User: An aspartate on a helix of my target, a ParB/Sulfiredoxin domain-containing protein from Planctomycetia, takes hydrogen bonds from both the backbone and a side chain of a nanobody's CDR2 loop. What surrounds it?

Target: MPALKKRTKAKRKKDKSSPAKKSKSKKIAKSSCPHCKGGAQTYRYLKGMYKFDVDLAHETVRDGRDPVELDRDDVDYCLDGCRIHEQHLDHVDTKYPGILAHCWYPLPDGTIAHGHALIDGNHRAARCRRDGIPYYAYLLTEEESRAVTLRSPDIEKILANVRPDTTQASTDES

Starting nanobody: EVQLVESGGGVVQPGGSLRLSCVASRINAYLGSVAWYRQTPGNQRDWLATISFFSITTYADSVKGRFTVSRDNAKNTVYLQMNSLRPEDTALYYCRDRATGYWGQGTLVTVSS

In silico complex, binder last:
């Protein structure tokens, strides 16, 4: 047991998102890498319920703010379920921070979960995790997060459709 | 340049509750992973709990079930909710940003009849 330190979720995120095929991938030049053809101008999150303007997010964080360091557990959290293209990892520049945006999602019990999306820098985070180096990301404010949001869940409409028999639950997930 | 500031300490009877707060002094300097510690006179600081930016938490055995660490990243604040307080919880409580290693000044918690 994590040294009796009781990590509350020393659980196992043992999924296999690790790409078994990295041992079969070979290096490819950055100029011929299909994933290096330019950054995405938008980022989709939660199966498309969110869409973020990444270009505007980059402009927003140019105000001299400091990034926050995300530790290994946070990087694992961000990358859970994320498709990482192993051949791209050697091409990303780990000195550039990612960008975190606030997001909100109504739960079936009528409460609202509050979380964060890593809307830029997921492959940089994966490389930092692989190479054991610190990963940093800028955090947008709530107002800034809304300003860069192109699509979000219609919380009012979703909550209006929640049946009264849905149990109110705490927002345990973030 | 970035300071951490703890608050919320005070005097409480056994069985009572307190909520401590930890903030960064500058709005553009966000807290990353934060750990709570406490110290009694003549002893080393004891680790109590850690919370990552995405609220992944761990606790020392001595406080598990009674203390809860949480955070509100919109307010750049980390909290330690302490319930079922005991006289042996009397200590100076500190938060620490694990990336920078900076400590706060501490906030005193006294549990006494």

Reply: That is Asp74, numbering each chain sequentially rather than by an antibody scheme. Beside it, target Val68, Leu70, Tyr77, Leu100, His116 and Leu139 form a largely hydrophobic patch under the binder's Phe53 and Phe54. Target Glu69, Asp71 and Asp73 make an acidic rim. All structures and outcomes here are computed, so experiments might show something different.

User: Do phenylalanine in place of the binder's Ala29, glycine in place of Ser33, tryptophan in place of Ile56 and asparagine in place of Thr58 bring stronger binding?

Reply: No, predicted binding weakens sharply. Originally, Ser33 in CDR1 hydrogen-bonds to target Asp71, and Ile56 in CDR2 rests against target Asp73. The mutant has no reliable placement, so the harm cannot be traced to one mutation.

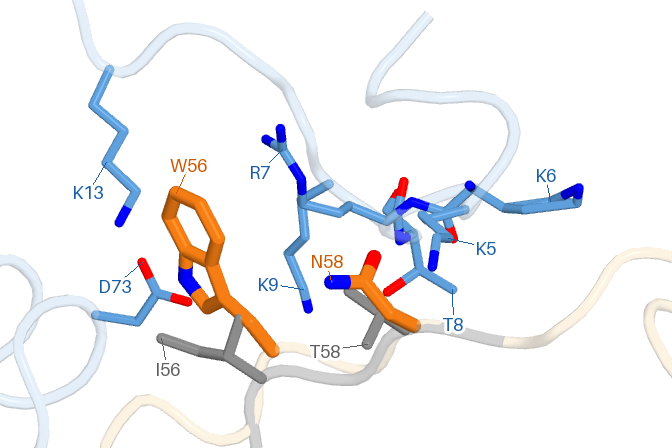
Tryptophan in place of Ile56 and asparagine in place of Thr58, overlaid on the earlier pose near target Lys9 and Asp73, with old side chains gray, new ones orange and target residues blue. Throughout, dashed lines are the polar contacts of just the one model drawn; a bond that most other predictions lack is treated as absent in the text.

User: With leucine in place of Tyr30, isoleucine in place of Phe53, phenylalanine in place of Tyr59 and leucine in place of Arg98, is the complex more or less stable?

Reply: Far less stable, by prediction. Tyr30 normally touches target Leu139, while Phe53 spreads across the hydrophobic patch. Reshaping both may spoil the fit, though the mutant's position is too uncertain to tell.

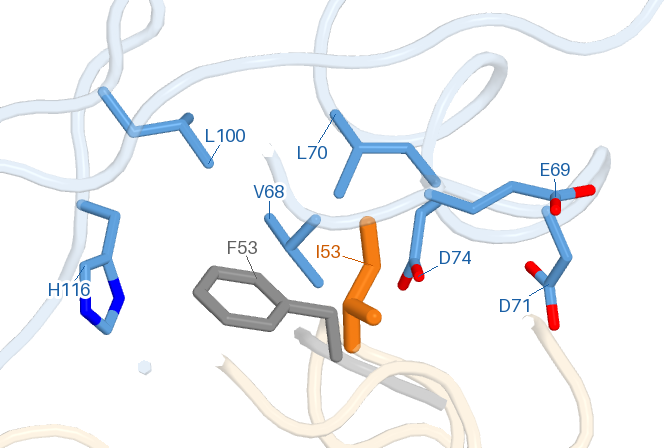
Isoleucine in place of Phe53, overlaid on the earlier pose near target Val68, Leu70 and Leu100.

User: Good or bad for binding: glutamine in place of Tyr30, glycine in place of Phe54, aspartate in place of Ser55 and glutamate in place of Ile56?

Reply: Very bad, in the model, and no clear pose emerges. Glycine removes the ring lying against target Tyr77, Cys78 and Leu100, and the new CDR2 carboxylates probably repel the acidic rim.

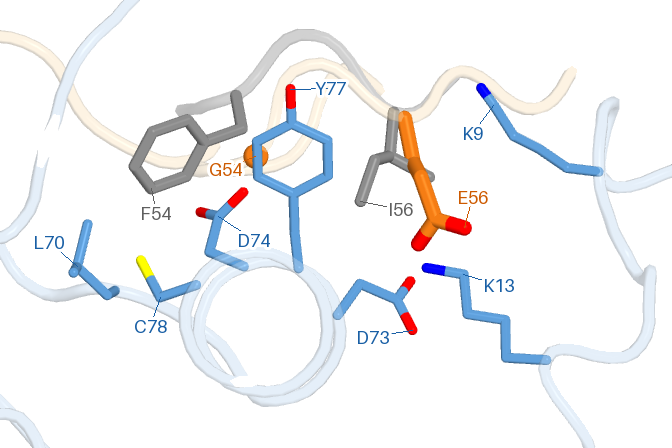
Glycine in place of Phe54 and glutamate in place of Ile56, overlaid on the earlier pose near target Asp73, Asp74 and Tyr77.

User: Would tyrosine in place of both Phe53 and Phe54, aspartate in place of Ser55 and alanine in place of Arg98 mature affinity?

Reply: No, they greatly erode predicted affinity. Without a dependable structure, I can only infer that hydroxyls are costly to bury in the patch, or that a more negative binder suits the rim poorly.

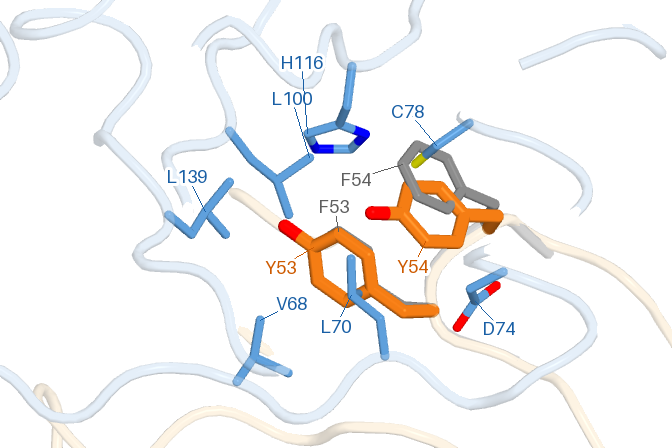
Tyrosine in place of Phe53 and Phe54, overlaid on the earlier pose near target Leu70, Leu100 and His116.

User: If the running best acquires valine in place of Phe53 and phenylalanine in place of Ala99, which way does binding move?

Reply: Steeply downward, the prediction says, so the starting design stays. Valine may be too short to cover the patch, and a ring could crowd the spot where Ala99 in CDR3 meets target Glu69. The new contacts are uncertain.

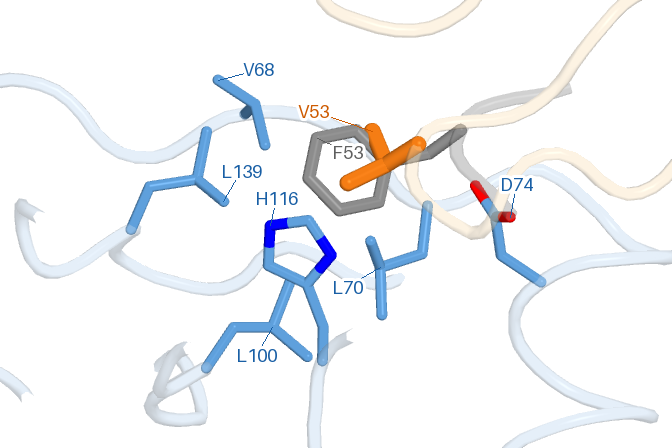
Valine in place of Phe53, near target Val68, Leu70 and Leu139.

User: What's the effect of arginine in place of Ser33, threonine in place of Ser52, leucine in place of Phe53 and phenylalanine in place of Ile56?

Reply: Strongly positive, as modelled, and this mutant becomes the running best. Arg33 turns a hydrogen bond with target Asp71 into a salt bridge. Thr52 keeps the bond to target Asp74 and also leans on Asp71. Leu53 covers less of the patch, mainly target Leu70, while Phe56 reaches target Tyr77 as well as Asp73.

The binder also shifts: Arg98 pairs with target Glu69, which Ala99 leaves, and framework Asn73 hydrogen-bonds to target His116. Better charge pairing plausibly helps, but the four mutations share the credit.

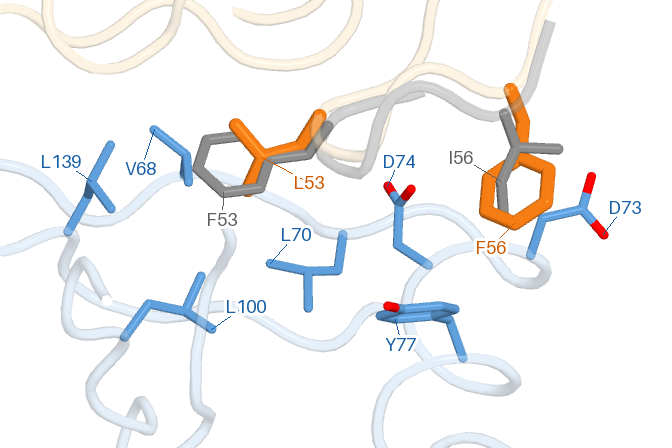
Leucine in place of Phe53 and phenylalanine in place of Ile56, near target Leu70, Asp73 and Tyr77.

User: Does methionine in place of Phe54 bind more strongly than the running best?

Reply: Yes, stronger binding is predicted, and it carries forward. Met54 gives up target Cys78 but retains Tyr77, Leu100, His116 and its backbone bond to Asp74. Neighbouring Leu53 gains target Val68, suggesting that a flexible hydrophobic chain lets CDR2 settle better.

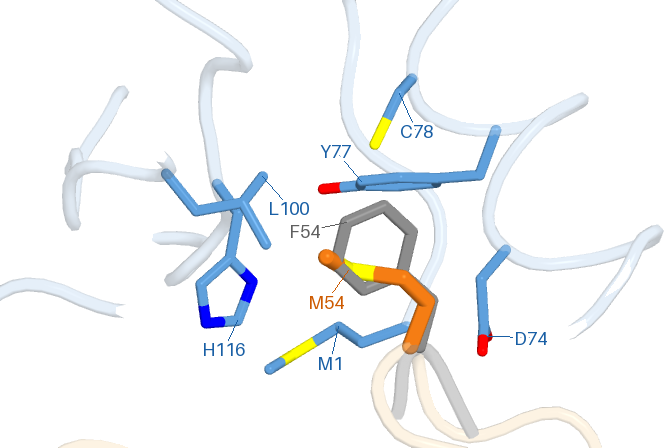
Methionine in place of Phe54, near target Tyr77, Leu100 and His116.

User: With glutamine in place of Ala99, is the complex more or less stable?

Reply: Less stable in the model, so alanine stays. Ala99 has no lasting contact, whereas glutamine bonds to the backbone of target Glu69. However, binder Arg98 loses its own backbone bond and packing there, apparently a poor trade.

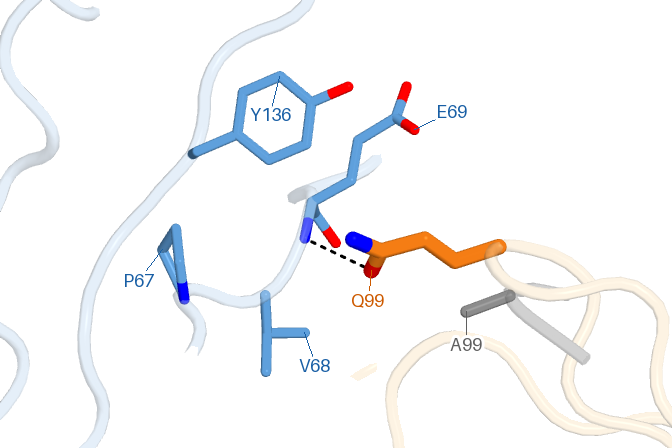
Glutamine in place of Ala99, near target Pro67, Val68 and Glu69.

User: Good or bad: tyrosine in place of Gly32 and asparagine in place of Thr52?

Reply: Very bad for predicted binding. Gly32 in CDR1 only grazes target Val68 and may leave no room for a ring, while asparagine may not reproduce threonine's fit against target Asp71 and Asp74. No trustworthy pose distinguishes these possibilities.

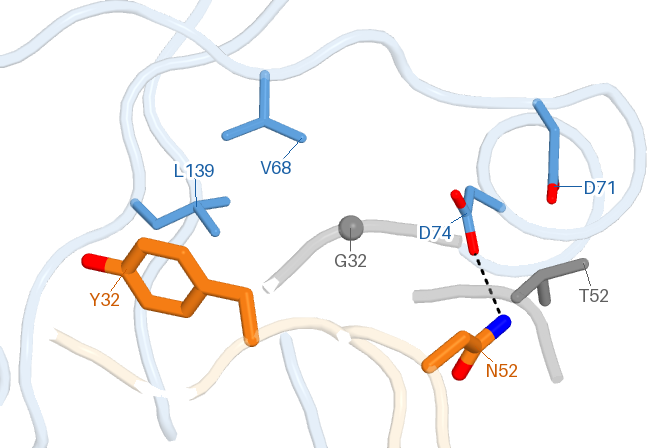
Asparagine in place of Thr52 and tyrosine in place of Gly32, near target Val68, Asp71 and Asp74.

User: Would tyrosine in place of Leu31 and asparagine in place of Met54 count as affinity-maturing?

Reply: No, expected affinity drops heavily, and the binder finds no convincing seat. Leu31 is peripheral, but Met54 lies against target Tyr77 and Leu100, where a short polar amide is probably a poor substitute.

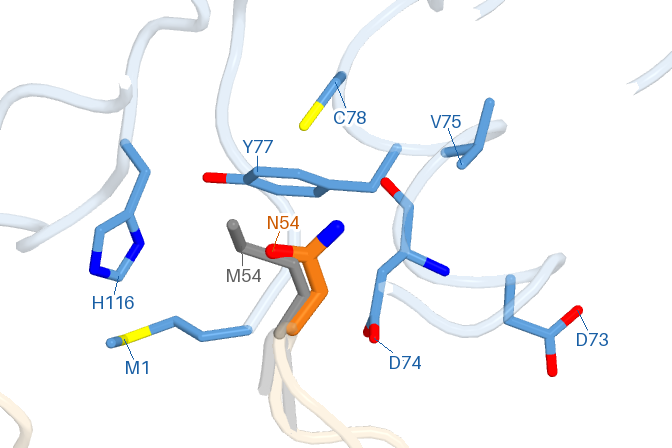
Asparagine in place of Met54, overlaid on the earlier pose near target Asp74, Tyr77 and His116.

User: Which way does binding move with leucine in place of Phe56?

Reply: Far downward, by prediction. This mutation alone leaves the pose unresolved. Phe56 lies against target Asp73 and Tyr77, and hydrophobicity alone seems insufficient there: in this design, the ring's shape and reach probably matter.

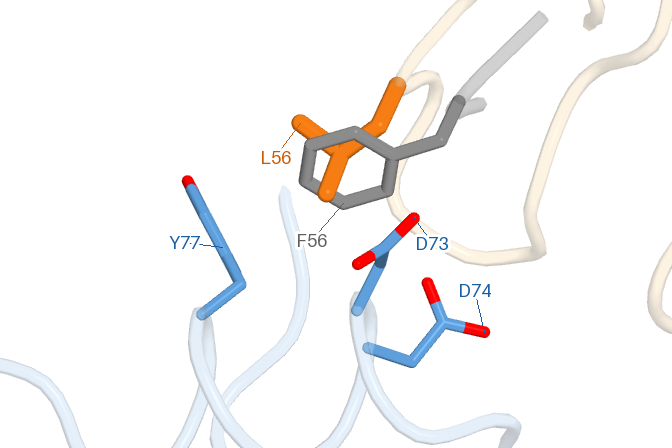
Leucine in place of Phe56, near target Asp73 and Tyr77.

User: What's the effect of isoleucine in place of Arg98?

Reply: Negative, and the computed loss is large. In the running best, this CDR3 arginine forms salt bridges with target Glu69 and Asp71 and bonds to the Glu69 backbone. Isoleucine's side chain can do neither and makes no steady contact.

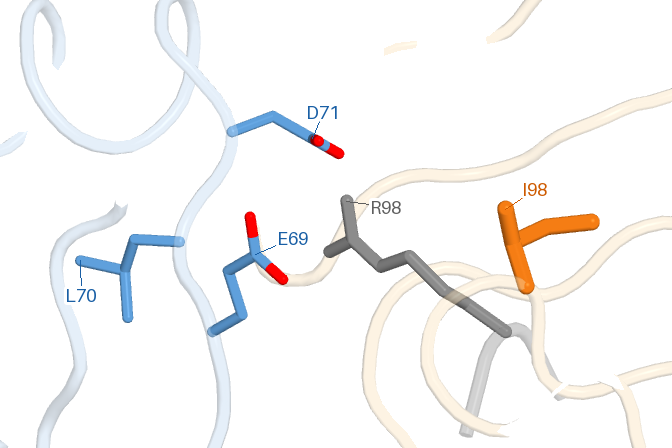
Isoleucine in place of Arg98, near target Glu69 and Asp71.

User: Does serine in place of Arg33 strengthen binding?

Reply: No, modelled binding weakens greatly. The salt bridge to target Asp71 reverts to a hydrogen bond. Binder Leu53 also loses target Val68 and Leu70, and Arg98 its bond to the target's Glu69 backbone, so Arg33 may steady the wider interface.

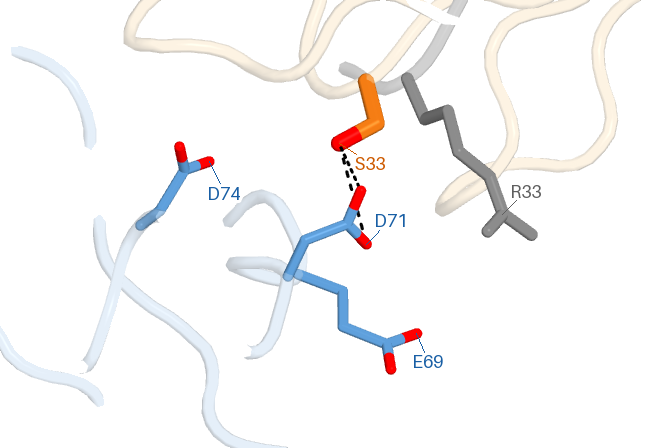
Serine in place of Arg33, near target Glu69, Asp71 and Asp74.

User: With tryptophan in place of Tyr30, lysine in place of Leu31, asparagine in place of Gly32 and tyrosine in place of Phe56, is the complex more or less stable?

Reply: Much less stable, as predicted, with no well-defined arrangement. The bulkier CDR1 may fit poorly beside target Val68, Leu139 and Thr141, or the added hydroxyl may disturb packing against target Asp73 and Tyr77. These effects cannot be separated.

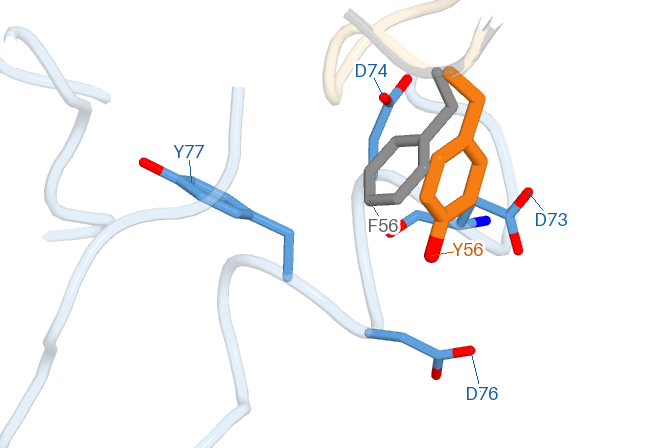
Tyrosine in place of Phe56, overlaid on the earlier pose near target Asp73 and Tyr77.

User: Good or bad: phenylalanine in place of Met54 and lysine in place of Arg98?

Reply: Very bad, according to the prediction. Phe54 regains target Cys78 but undoes an earlier improvement. Lys98, though still positive, holds neither target Glu69 nor Asp71, which suggests that spanning them takes arginine's broad guanidinium group.

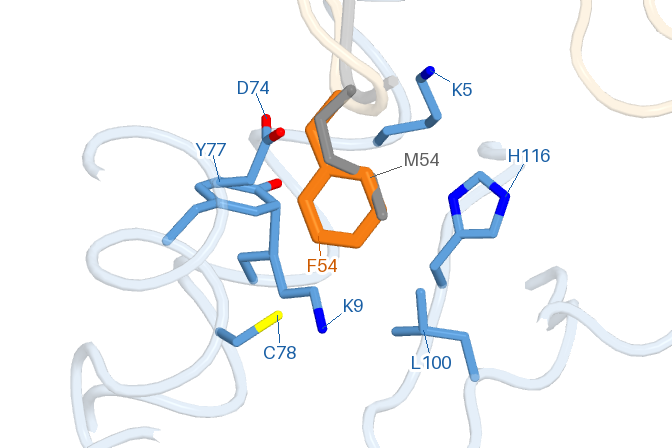
Phenylalanine in place of Met54, near target Tyr77, Cys78 and Leu100.

User: Would phenylalanine in place of Tyr30 and glutamine in place of Ala99 mature affinity?

Reply: Yes, predicted affinity improves, and both join the running best. Phe30 keeps target Leu139 and Thr141 and adds Arg65. Gln99 bonds to the backbone of target Pro67 and Glu69 and touches Val68, which binder Leu53 releases. This time Arg98 keeps its contacts. Since glutamine alone does harm, its value may depend on Phe30, but no mutant tests Phe30 separately.

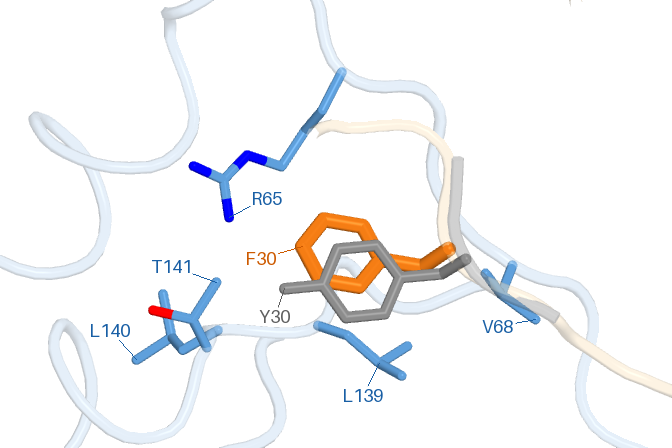
Phenylalanine in place of Tyr30, near target Arg65, Leu139 and Thr141.

User: If the running best acquires serine in place of Thr52, where does binding go?

Reply: Downward, the model expects. Serine still hydrogen-bonds to target Asp74 but no longer presses on Asp71, and binder Arg98 loses its bridge to that residue and part of its hold on target Glu69. Threonine's methyl group seems to brace this network.

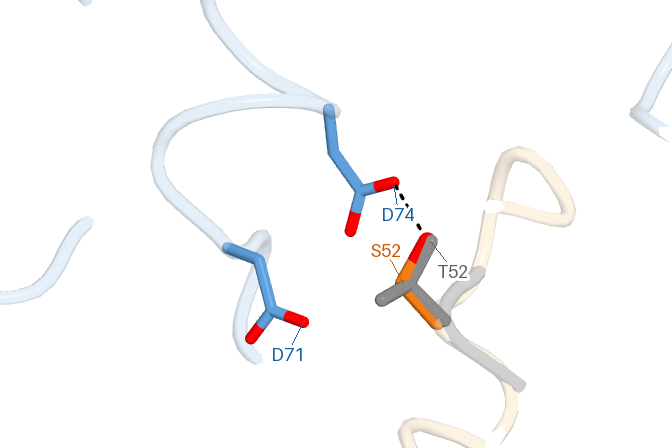
Serine in place of Thr52, near target Asp71 and Asp74.

User: What's the effect of glutamate in place of Leu53 and threonine in place of Ser55?

Reply: Strongly negative in the prediction, with no credible pose. Ser55 merely brushes target Asp74, but Leu53 sits against target Leu70 and Leu139. Burying a carboxylate there, near the acidic rim, is the likelier problem.

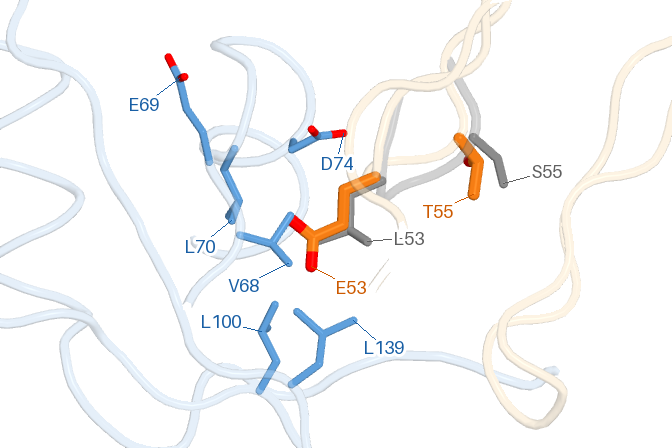
Glutamate in place of Leu53 and threonine in place of Ser55, overlaid on the earlier pose near target Leu70, Asp74 and Leu139.

User: Which design is best overall?

Reply: The one carrying Phe30, Arg33, Thr52, Leu53, Met54, Phe56 and Gln99. It is predicted to bind far better than the start, with a confidently modelled interface.

Its sequence: EVQLVESGGGVVQPGGSLRLSCVASRINAFLGRVAWYRQTPGNQRDWLATITLMSFTTYADSVKGRFTVSRDNAKNTVYLQMNSLRPEDTALYYCRDRQTGYWGQGTLVTVSS

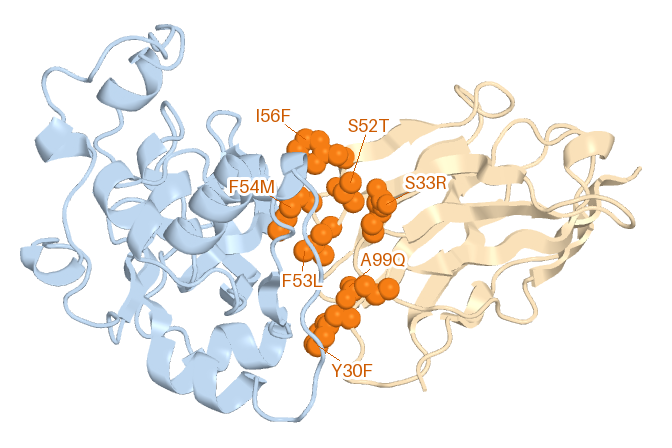
The whole final complex, with the target pale blue, the binder pale orange and side chains that differ from the start as orange spheres.

User: So what does this target want from a binder?

Reply: The predictions favor arginines at binder positions 33 and 98 to engage the acidic rim, and threonine at 52 against target Asp71 and Asp74. Leucine at 53 and methionine at 54 cover the hydrophobic patch while their backbones bond to target Asp74, and phenylalanine at 56 meets target Tyr77. At the edge, phenylalanine at 30 and glutamine at 99 are favored as a pair.

They argue against giving up either arginine, the methyl at 52 or the ring at 56. Acidic residues in CDR2, polar side chains at 53 or 54 and beta-branched ones at 53 also look best avoided, though that evidence comes only from combined mutations.